User: Here is the target, the plasmid-encoded bacterial toxin Txe: MIEIFWGDYFKKRYKKWFQKNQNLANIFEMRVTEFSTNPFNPVLKTHSLSGRLSGCWAFRINYKFRIIFRFLDENKTKVQLIDIGSHGEVY

And here is the starting nanobody: QVQLAESGGGLVQAGGSLRLSCAASGRISSLSTMGWFRQAPGKERDFVAGIDLAIDFTYYADSVKGRFTITRDNYKNTLYLQMDSLKPEDTAVYYCKGGNLGIGGSPVYQVWGQGTLVTVSS

Structure prediction before any mutation:
């Protein structure tokens, strides 16, 4: 199990995203739960990012939406959620 | 730990109403999500209604919109489901669910109540 931290920016982005995508609430909950159990579960398609997002990672909620995060420790047991949205909205 | 206990189920005629309650106890300040699910015989557990406590937002399955209302009493730490215009298809065991998805430094967790039976006769 990993520790997940929501920053204020992520909470703001989550609120906007959720108001438009409430039909995905159960999928979101499932993906965050899977992520907390194993951040590298294959269903999540977790991968590192480059460029302006170097040092960050992403995992999928579904085919359209992803969450951007970073690891807070060397052993990858703690993460901070950064952003949520579609490919064009978060990259 | 958080414990959830449902009540208010029973037998009701089609077109009638019931109000379900879900009392939360224990470390209730850690709850960031709550909701109702239902399971009819031989079927999977389906989402009914939810509330995201972090953003104060309620949401519903299409099959219950306009008939069911989810509310919460913070003083009593109780979640309610008001069910109006009930149909035989609403017959199921209704489950309360709560949890946290990592908000406010809380661990990610989910917890279920034991369920309350609702039977809607035609």
């Amino acid at each position: 199990m990993i520790e997940i931290f929501w920053g204020d920016y992520f909470k703001k982005r989550y609120k906007k995203w959720f108001q438009k995508n409430q039909n995905l609430a159960n999928i979101f909950e499932m993906r965050v739960t899977e992520f907390s159990t194993n951040p590298f579960n294959p269903v999540l398609k977790t991968h590192s990012l480059s460029g302006r997002l170097s040092g960050c990672w992403a995992f999928r909620i579904n085919y359209k939406f992803r969450i951007i995060f970073r690891f807070l420790d060397e052993n990858k047991t703690k993460v901070q959620l950064i952003d949520i949205g579609s490919h064009g909205e978060v990259y | 730990q958080v414990q959830l206990a449902e009540s208010g189920g029973g037998l009701v005629q089609a077109g009638g109403s019931l109000r379900l309650s879900c009392a939360a106890s224990g470390r209730i300040s850690s709850l960031s999500t709550m909701g109702w699910f239902r399971q009819a015989p031989g079927k999977e557990r389906d989402f009914v209604a939810g509330i995201d406590l972090a953003i104060d937002f309620t949401y519903y399955a299409d099959s219950v919109k306009g008939r069911f209302t989810i509310t919460r009493d913070n003083y009593k730490n109780t979640l309610y489901l008001q069910m109006d215009s009930l149909k035989p298809e609403d017959t199921a065991v209704y489950y309360c669910k709560g949890g946290n998805l990592g908000i406010g430094g809380s661990p990610v967790y989910q917890v279920w109540g034991q369920g309350t039976l609702v039977t809607v006769s035609s």

Where do they meet?

Expert: The site spans the target's N-terminal stretch, M1 to W6, and a helical surface including Y14, F18, E29 and V32. The binder's CDR2 lies against the target's Y14 and F18, while CDR3 reaches I4, W6 and E29. Numbering runs sequentially along each chain, not by an antibody scheme. All structures and binding effects here are computed predictions, not experimental measurements.

User: What does F57R do? In CDR2, F57 rests against the target's F18, Q19 and Q22.

Expert: The mutant is predicted to bind more weakly, so the starting design stays. Arginine keeps only the F18 contact, and its positive charge may be unwelcome beside this lysine-rich target helix.

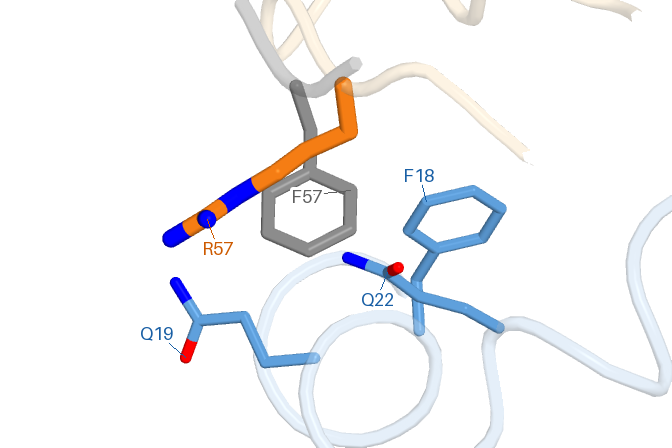
F57R beside target F18, Q19 and Q22, with the old side chain gray, the new one orange and target residues blue. In every panel, a dashed line is a polar contact in that particular model; a bond that most other predictions lack is treated as absent in the text.

User: And I103V, where CDR3 meets the target's W6?

Expert: That is predicted to bind more tightly and becomes the best design so far. Valine still touches W6, and the binder's A54 gains a backbone hydrogen bond to target K11. The smaller side chain may let the loops settle differently.

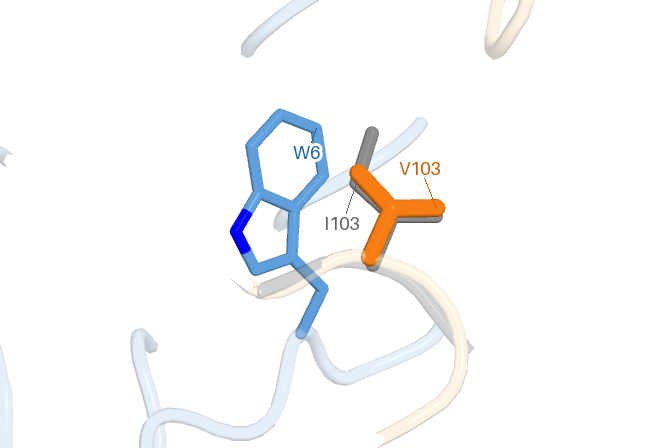
I103V next to target W6.

User: What about D52N, G99V, P107F and V108A together? D52 hydrogen-bonds to target Y14, V108 touches target T33 and S36, and G99 and P107 have no lasting contacts.

Expert: Tighter binding is predicted, and all four carry forward. N52 keeps the Y14 bond and adds target F18. V99 reaches target E29, F107 covers target M1, I2 and E3, and A108 fits against target V32 and T33, its backbone bonding to S36. The binder's A54 loses its new bond. Broader packing probably helps, but no single change can take the credit.

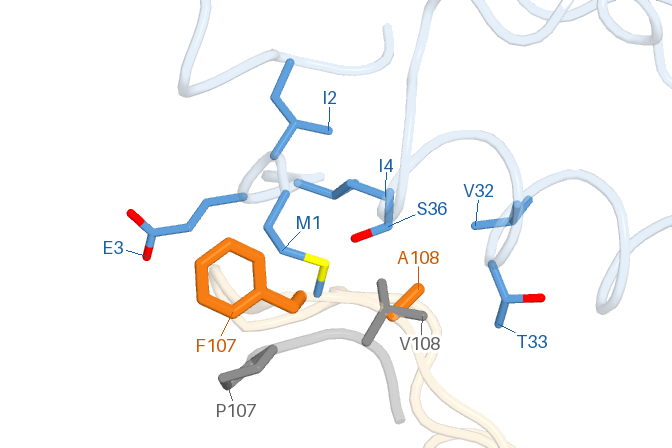
V108A and P107F with target M1 to I4, V32, T33 and S36.

User: Suppose we make I55Q, G102I, F107T and A108L. I55 lies against target Y14, K15 and F18, G102 grazes target I4, F5 and W6, and F107 and A108 sit as just described.

Expert: This mutant is predicted to bind much more weakly and is dropped. It has no reliable modelled placement, so new contacts cannot be read. Lost hydrophobic packing at 55 and 107, or crowding at 102 and 108, could contribute.

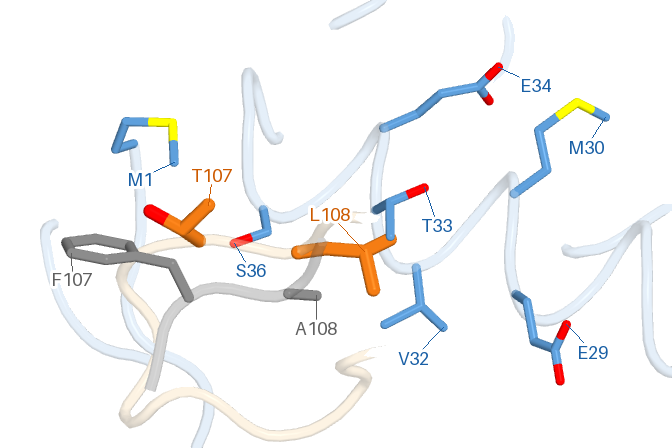
A108L and F107T laid onto the earlier design's pose, near target M1, V32, T33 and S36.

User: How about Q110E? This CDR3 glutamine touches target T33 and hydrogen-bonds to the backbone of target E29.

Expert: It is predicted to bind about as tightly, and Q110 stays. Glutamate keeps the T33 contact but brings a like charge near E29, and the binder's K97 loses a hydrogen bond to target N26. Neither appears to cost much.

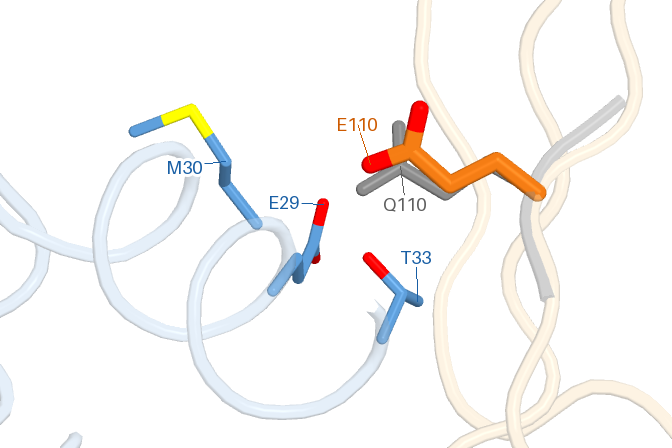
Q110E near target E29, M30 and T33.

User: S32, in CDR1, makes no consistent contact with the target. What happens with S32D?

Expert: The mutant is predicted to bind more tightly, making it the best design so far. Aspartate makes no consistent contact either, and a backbone bond between binder G105 and target I4 disappears, so the contacts do not explain the gain. Long-range attraction to the target's basic residues is one possibility.

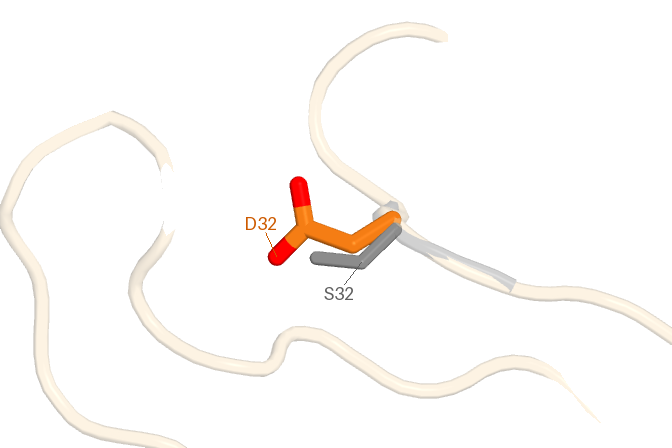
S32D, with no target residue close enough to be drawn.

User: What of N52S, N100Q, G105K and S106I? N52 bonds to target Y14 and touches F18. N100 skims target T33, G105 skims target E3 to F5, and S106 pairs backbones with target I4.

Expert: The set is predicted to bind far more weakly and is not kept. S52 only brushes Y14, Q100 has no lasting contact, and K105 and I106 just graze E3. Losing hydrogen bonds in both CDR2 and CDR3 is a plausible cause.

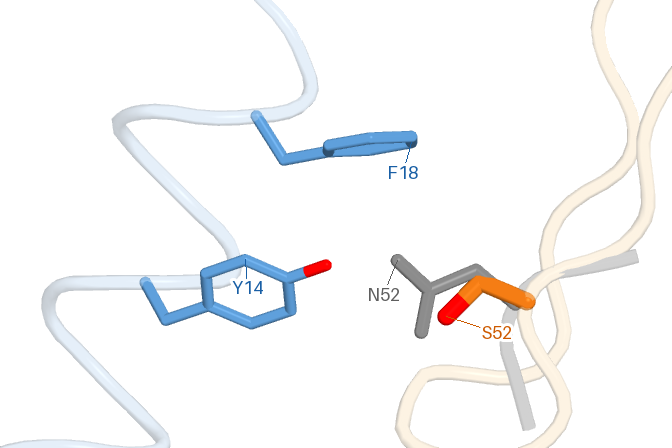
N52S beside target Y14 and F18.

User: And N52R, V103T, S106A and F107H? The old residues meet the target at Y14 and F18, at W6, at I4, and at M1 to E3, respectively.

Expert: Much weaker binding is predicted, so none is adopted. R52 forms a salt bridge with target E29 but abandons Y14, and the binder's I55 loses F18. The CDR3 positions keep their partners, with H107 adding a bond to the backbone of target I2. The new bonds may not make up for disturbing the aromatic patch, though the changes cannot be separated.

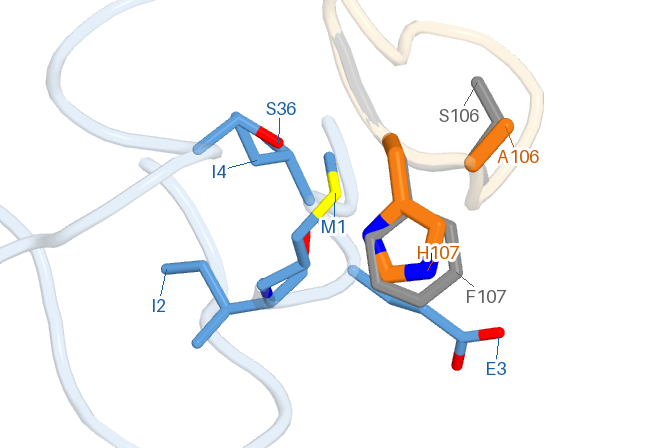
F107H and S106A with target M1 to I4 and S36.

User: What does S106R do alone, at the backbone pairing with target I4?

Expert: It is predicted to bind more weakly, and serine stays. The pairing survives and the binder's G105 even regains its bond to I4, so the contacts leave this result unexplained.

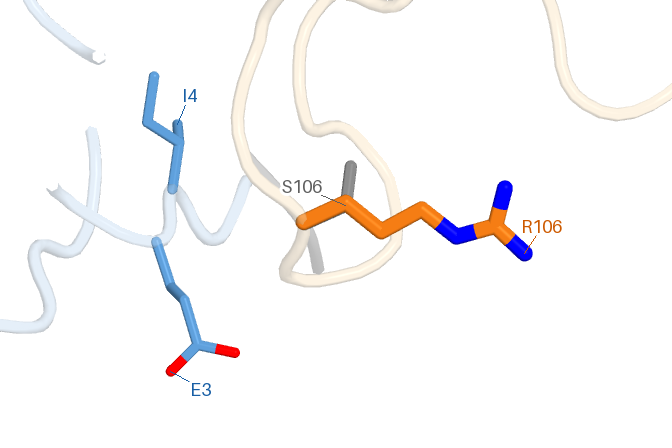
S106R beside target E3 and I4.

User: F57 now touches target F18 and Q22. How does F57S fare?

Expert: The mutant is predicted to bind about as tightly as the best design so far, which stands. Serine hardly reaches either residue, so the ring seems dispensable. That suggests arginine's earlier penalty came from its charge or length.

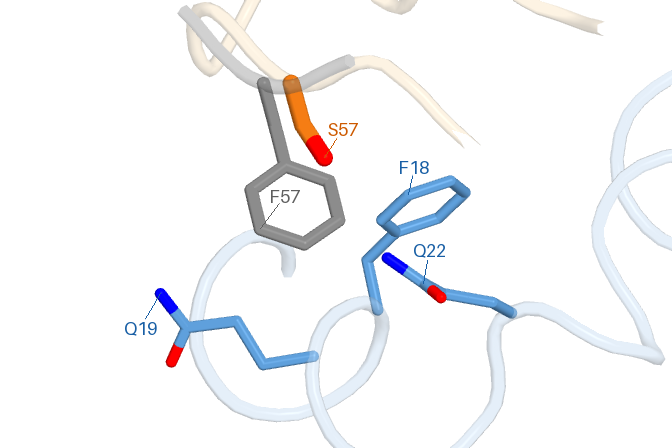
F57S near target F18, Q19 and Q22.

User: Consider L101Y. This CDR3 leucine nestles among target W6, F28, E29 and V32, and its backbone bonds to W6.

Expert: Tyrosine is predicted to bind much more weakly, so leucine remains. Y101 touches the same residues and hydrogen-bonds to E29, but the backbone bond to W6 is gone, and the binder's A108 loses target T33. The larger, rigid ring probably fits this largely hydrophobic pocket poorly and displaces the loop.

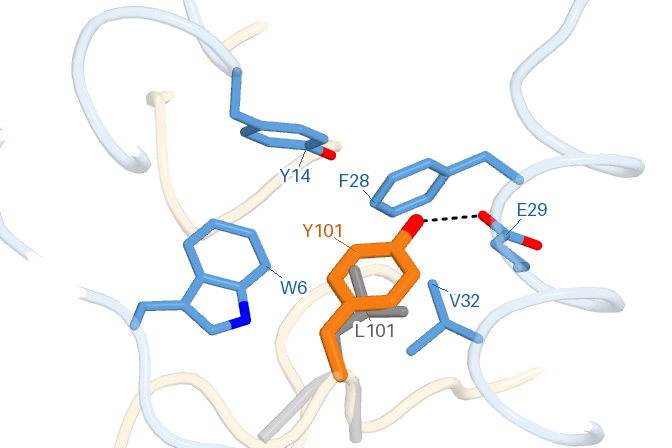
L101Y among target W6, Y14, F28, E29 and V32.

User: What about N52D, V99L, A108V and Q110S? On the target, N52 meets Y14 and F18, V99 meets E29, A108 meets V32, T33 and S36, and Q110 now bonds to T33.

Expert: Together they are predicted to bind far more weakly and are discarded. D52 keeps the Y14 bond and L99 still touches E29, but V108 shifts to target I4 and S36, and S110 loses contact. The binder's I55 loses target Y14, and L101 loses target F28. Despite new contacts from binder F47 and Y59, the hydrophobic center appears to loosen.

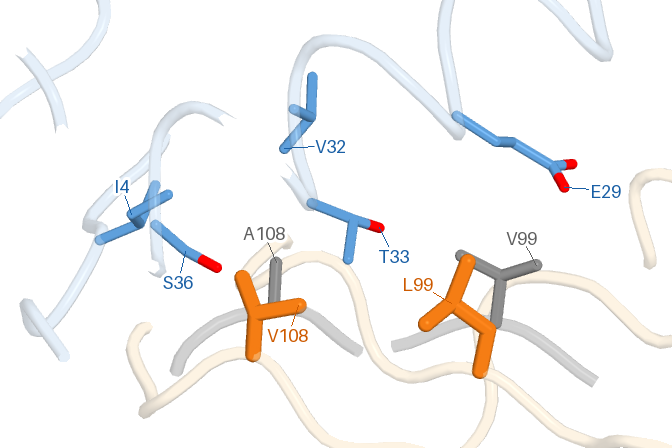
A108V and V99L with target I4, E29, V32, T33 and S36.

User: And F107W, over the target's M1, I2 and E3?

Expert: Predicted binding is essentially unchanged, and phenylalanine stays. Tryptophan covers the same residues, so this edge of the site seems to accept a larger ring without rewarding it.

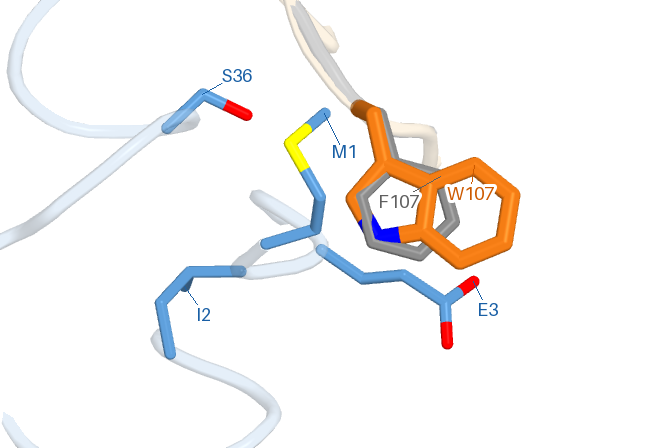
F107W against target M1, I2, E3 and S36.

User: G102 lightly touches target I4, F5 and W6. What does G102D do?

Expert: It is predicted to bind much more weakly, so glycine is retained. Aspartate presses against I4 and bonds to its backbone, while the binder's S106 loses its own bond to I4 and A108 loses target T33. A side chain here probably disrupts the way CDR3 lies along the target strand.

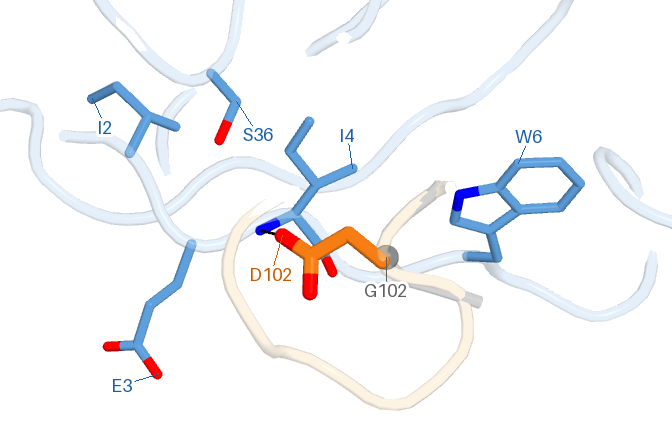
G102D near target I2, E3, I4, W6 and S36.

User: What about I55Q by itself, against target Y14, K15 and F18?

Expert: This mutant too is predicted to bind far more weakly and is set aside. Glutamine only skims target K15, F18 and Q19, and the binder's N52 loses its Y14 bond. A polar amide is likely a poor substitute for isoleucine against those rings.

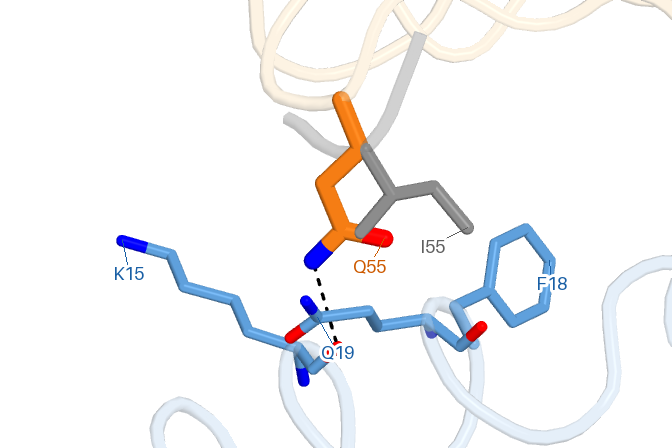
I55Q with target K15, F18 and Q19, the old binder laid onto the new pose.

User: How do T33V, M34L, F57Y and Q110A fare? In CDR1, the binder's T33 bonds to target E29 and M34 has no regular contact. F57 touches target F18 and Q22, and Q110 bonds to the target's T33.

Expert: They are predicted to bind about as tightly, leaving the best design so far in place. V33 and A110 only brush their partners, L34 stays out of contact, and Y57 keeps F18 and hydrogen-bonds to Q22. The lost bonds may matter little, or the new one may offset them.

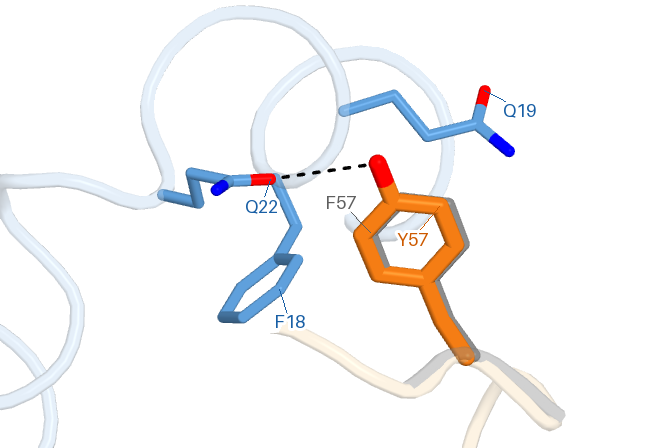
F57Y beside target F18, Q19 and Q22.

User: Take N52F, A54G, K97R and G102W. N52 bonds to target Y14, which A54 grazes. K97 bonds to target N26 and forms a salt bridge with E29, and G102 skims target I4 to W6.

Expert: Far weaker binding is predicted, and the mutant is not kept. No dependable pose emerges. Large rings at 52 and 102 could crowd the interface, but the cause is uncertain.

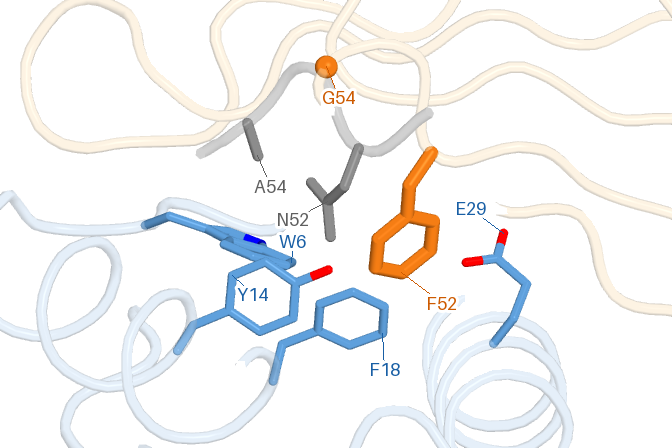
N52F and A54G with target W6, Y14, F18 and E29.

User: What about F57L, Y59M, V99L and G102S? F57 and Y59 both touch target F18 and Q22, with Y59 also on A25. V99 meets target E29, and G102 borders the target strand.

Expert: This set is predicted to bind much more weakly and is dropped, again without a trustworthy pose. Replacing G102 is a suspect, given the aspartate result, but the other changes could contribute.

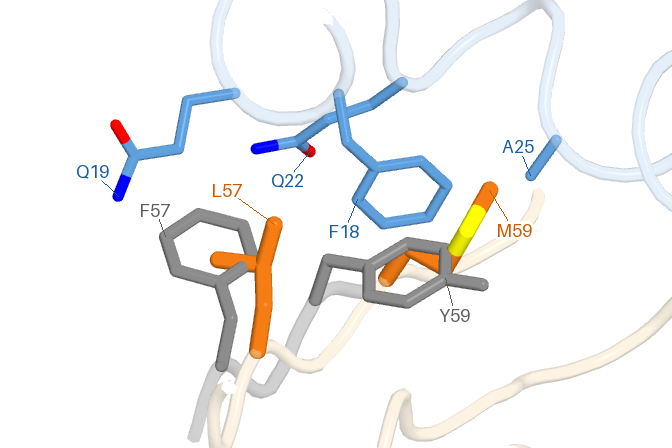
Y59M and F57L near target F18, Q19, Q22 and A25.

User: And F57V, Y59R, K97G and V103I? F57 and Y59 sit as before, K97 engages target N26 and E29, and V103 touches target W6.

Expert: The mutant is predicted to bind more weakly and is not adopted. V57 keeps only F18, R59 loses A25, and G97 gives up both the salt bridge and the hydrogen bond. I103 still touches W6. The lost charge pairing may matter, as may undoing I103V.

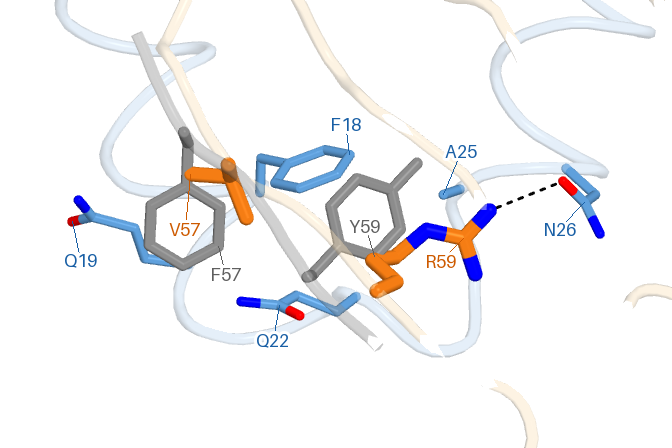
Y59R and F57V with target F18, Q19, Q22, A25 and N26.

User: Which design is best overall?

Expert: The one carrying S32D, D52N, G99V, I103V, P107F and V108A. It is predicted to bind much more tightly than the start, with a confidently modelled interface.

Its sequence is: QVQLAESGGGLVQAGGSLRLSCAASGRISSLDTMGWFRQAPGKERDFVAGINLAIDFTYYADSVKGRFTITRDNYKNTLYLQMDSLKPEDTAVYYCKGVNLGVGGSFAYQVWGQGTLVTVSS

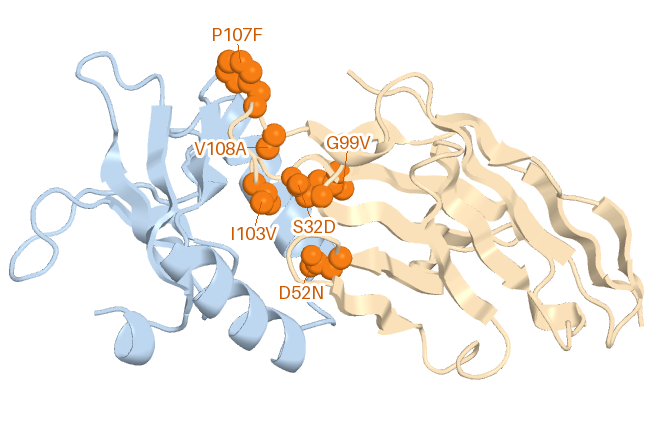
The whole final complex, target pale blue and binder pale orange, with side chains that differ from the start as orange spheres.

User: So what does this target want from a binder?

Expert: The predictions favor well-fitted hydrophobic side chains at the center: isoleucine at binder position 55 against target Y14, K15 and F18, leucine at 101 among target W6, F28 and V32, and valine at 103 against W6. They also favor glycine at 102, with the backbone at 106 paired to target I4, and aspartate at 32 for unclear reasons.

Support from grouped changes is less certain. It points to a small hydrogen-bonding residue at 52 for target Y14, lysine at 97 and valine at 99 for target E29, an aromatic ring at 107 over the target's N-terminus, and alanine at 108. Positions 57 and 110 are more tolerant.

The predictions argue against glutamine at 55, tyrosine at 101, a side chain at 102, and arginine at 57 or 106. Here, a new hydrogen bond does not appear to compensate for disturbing the existing packing and backbone pairing.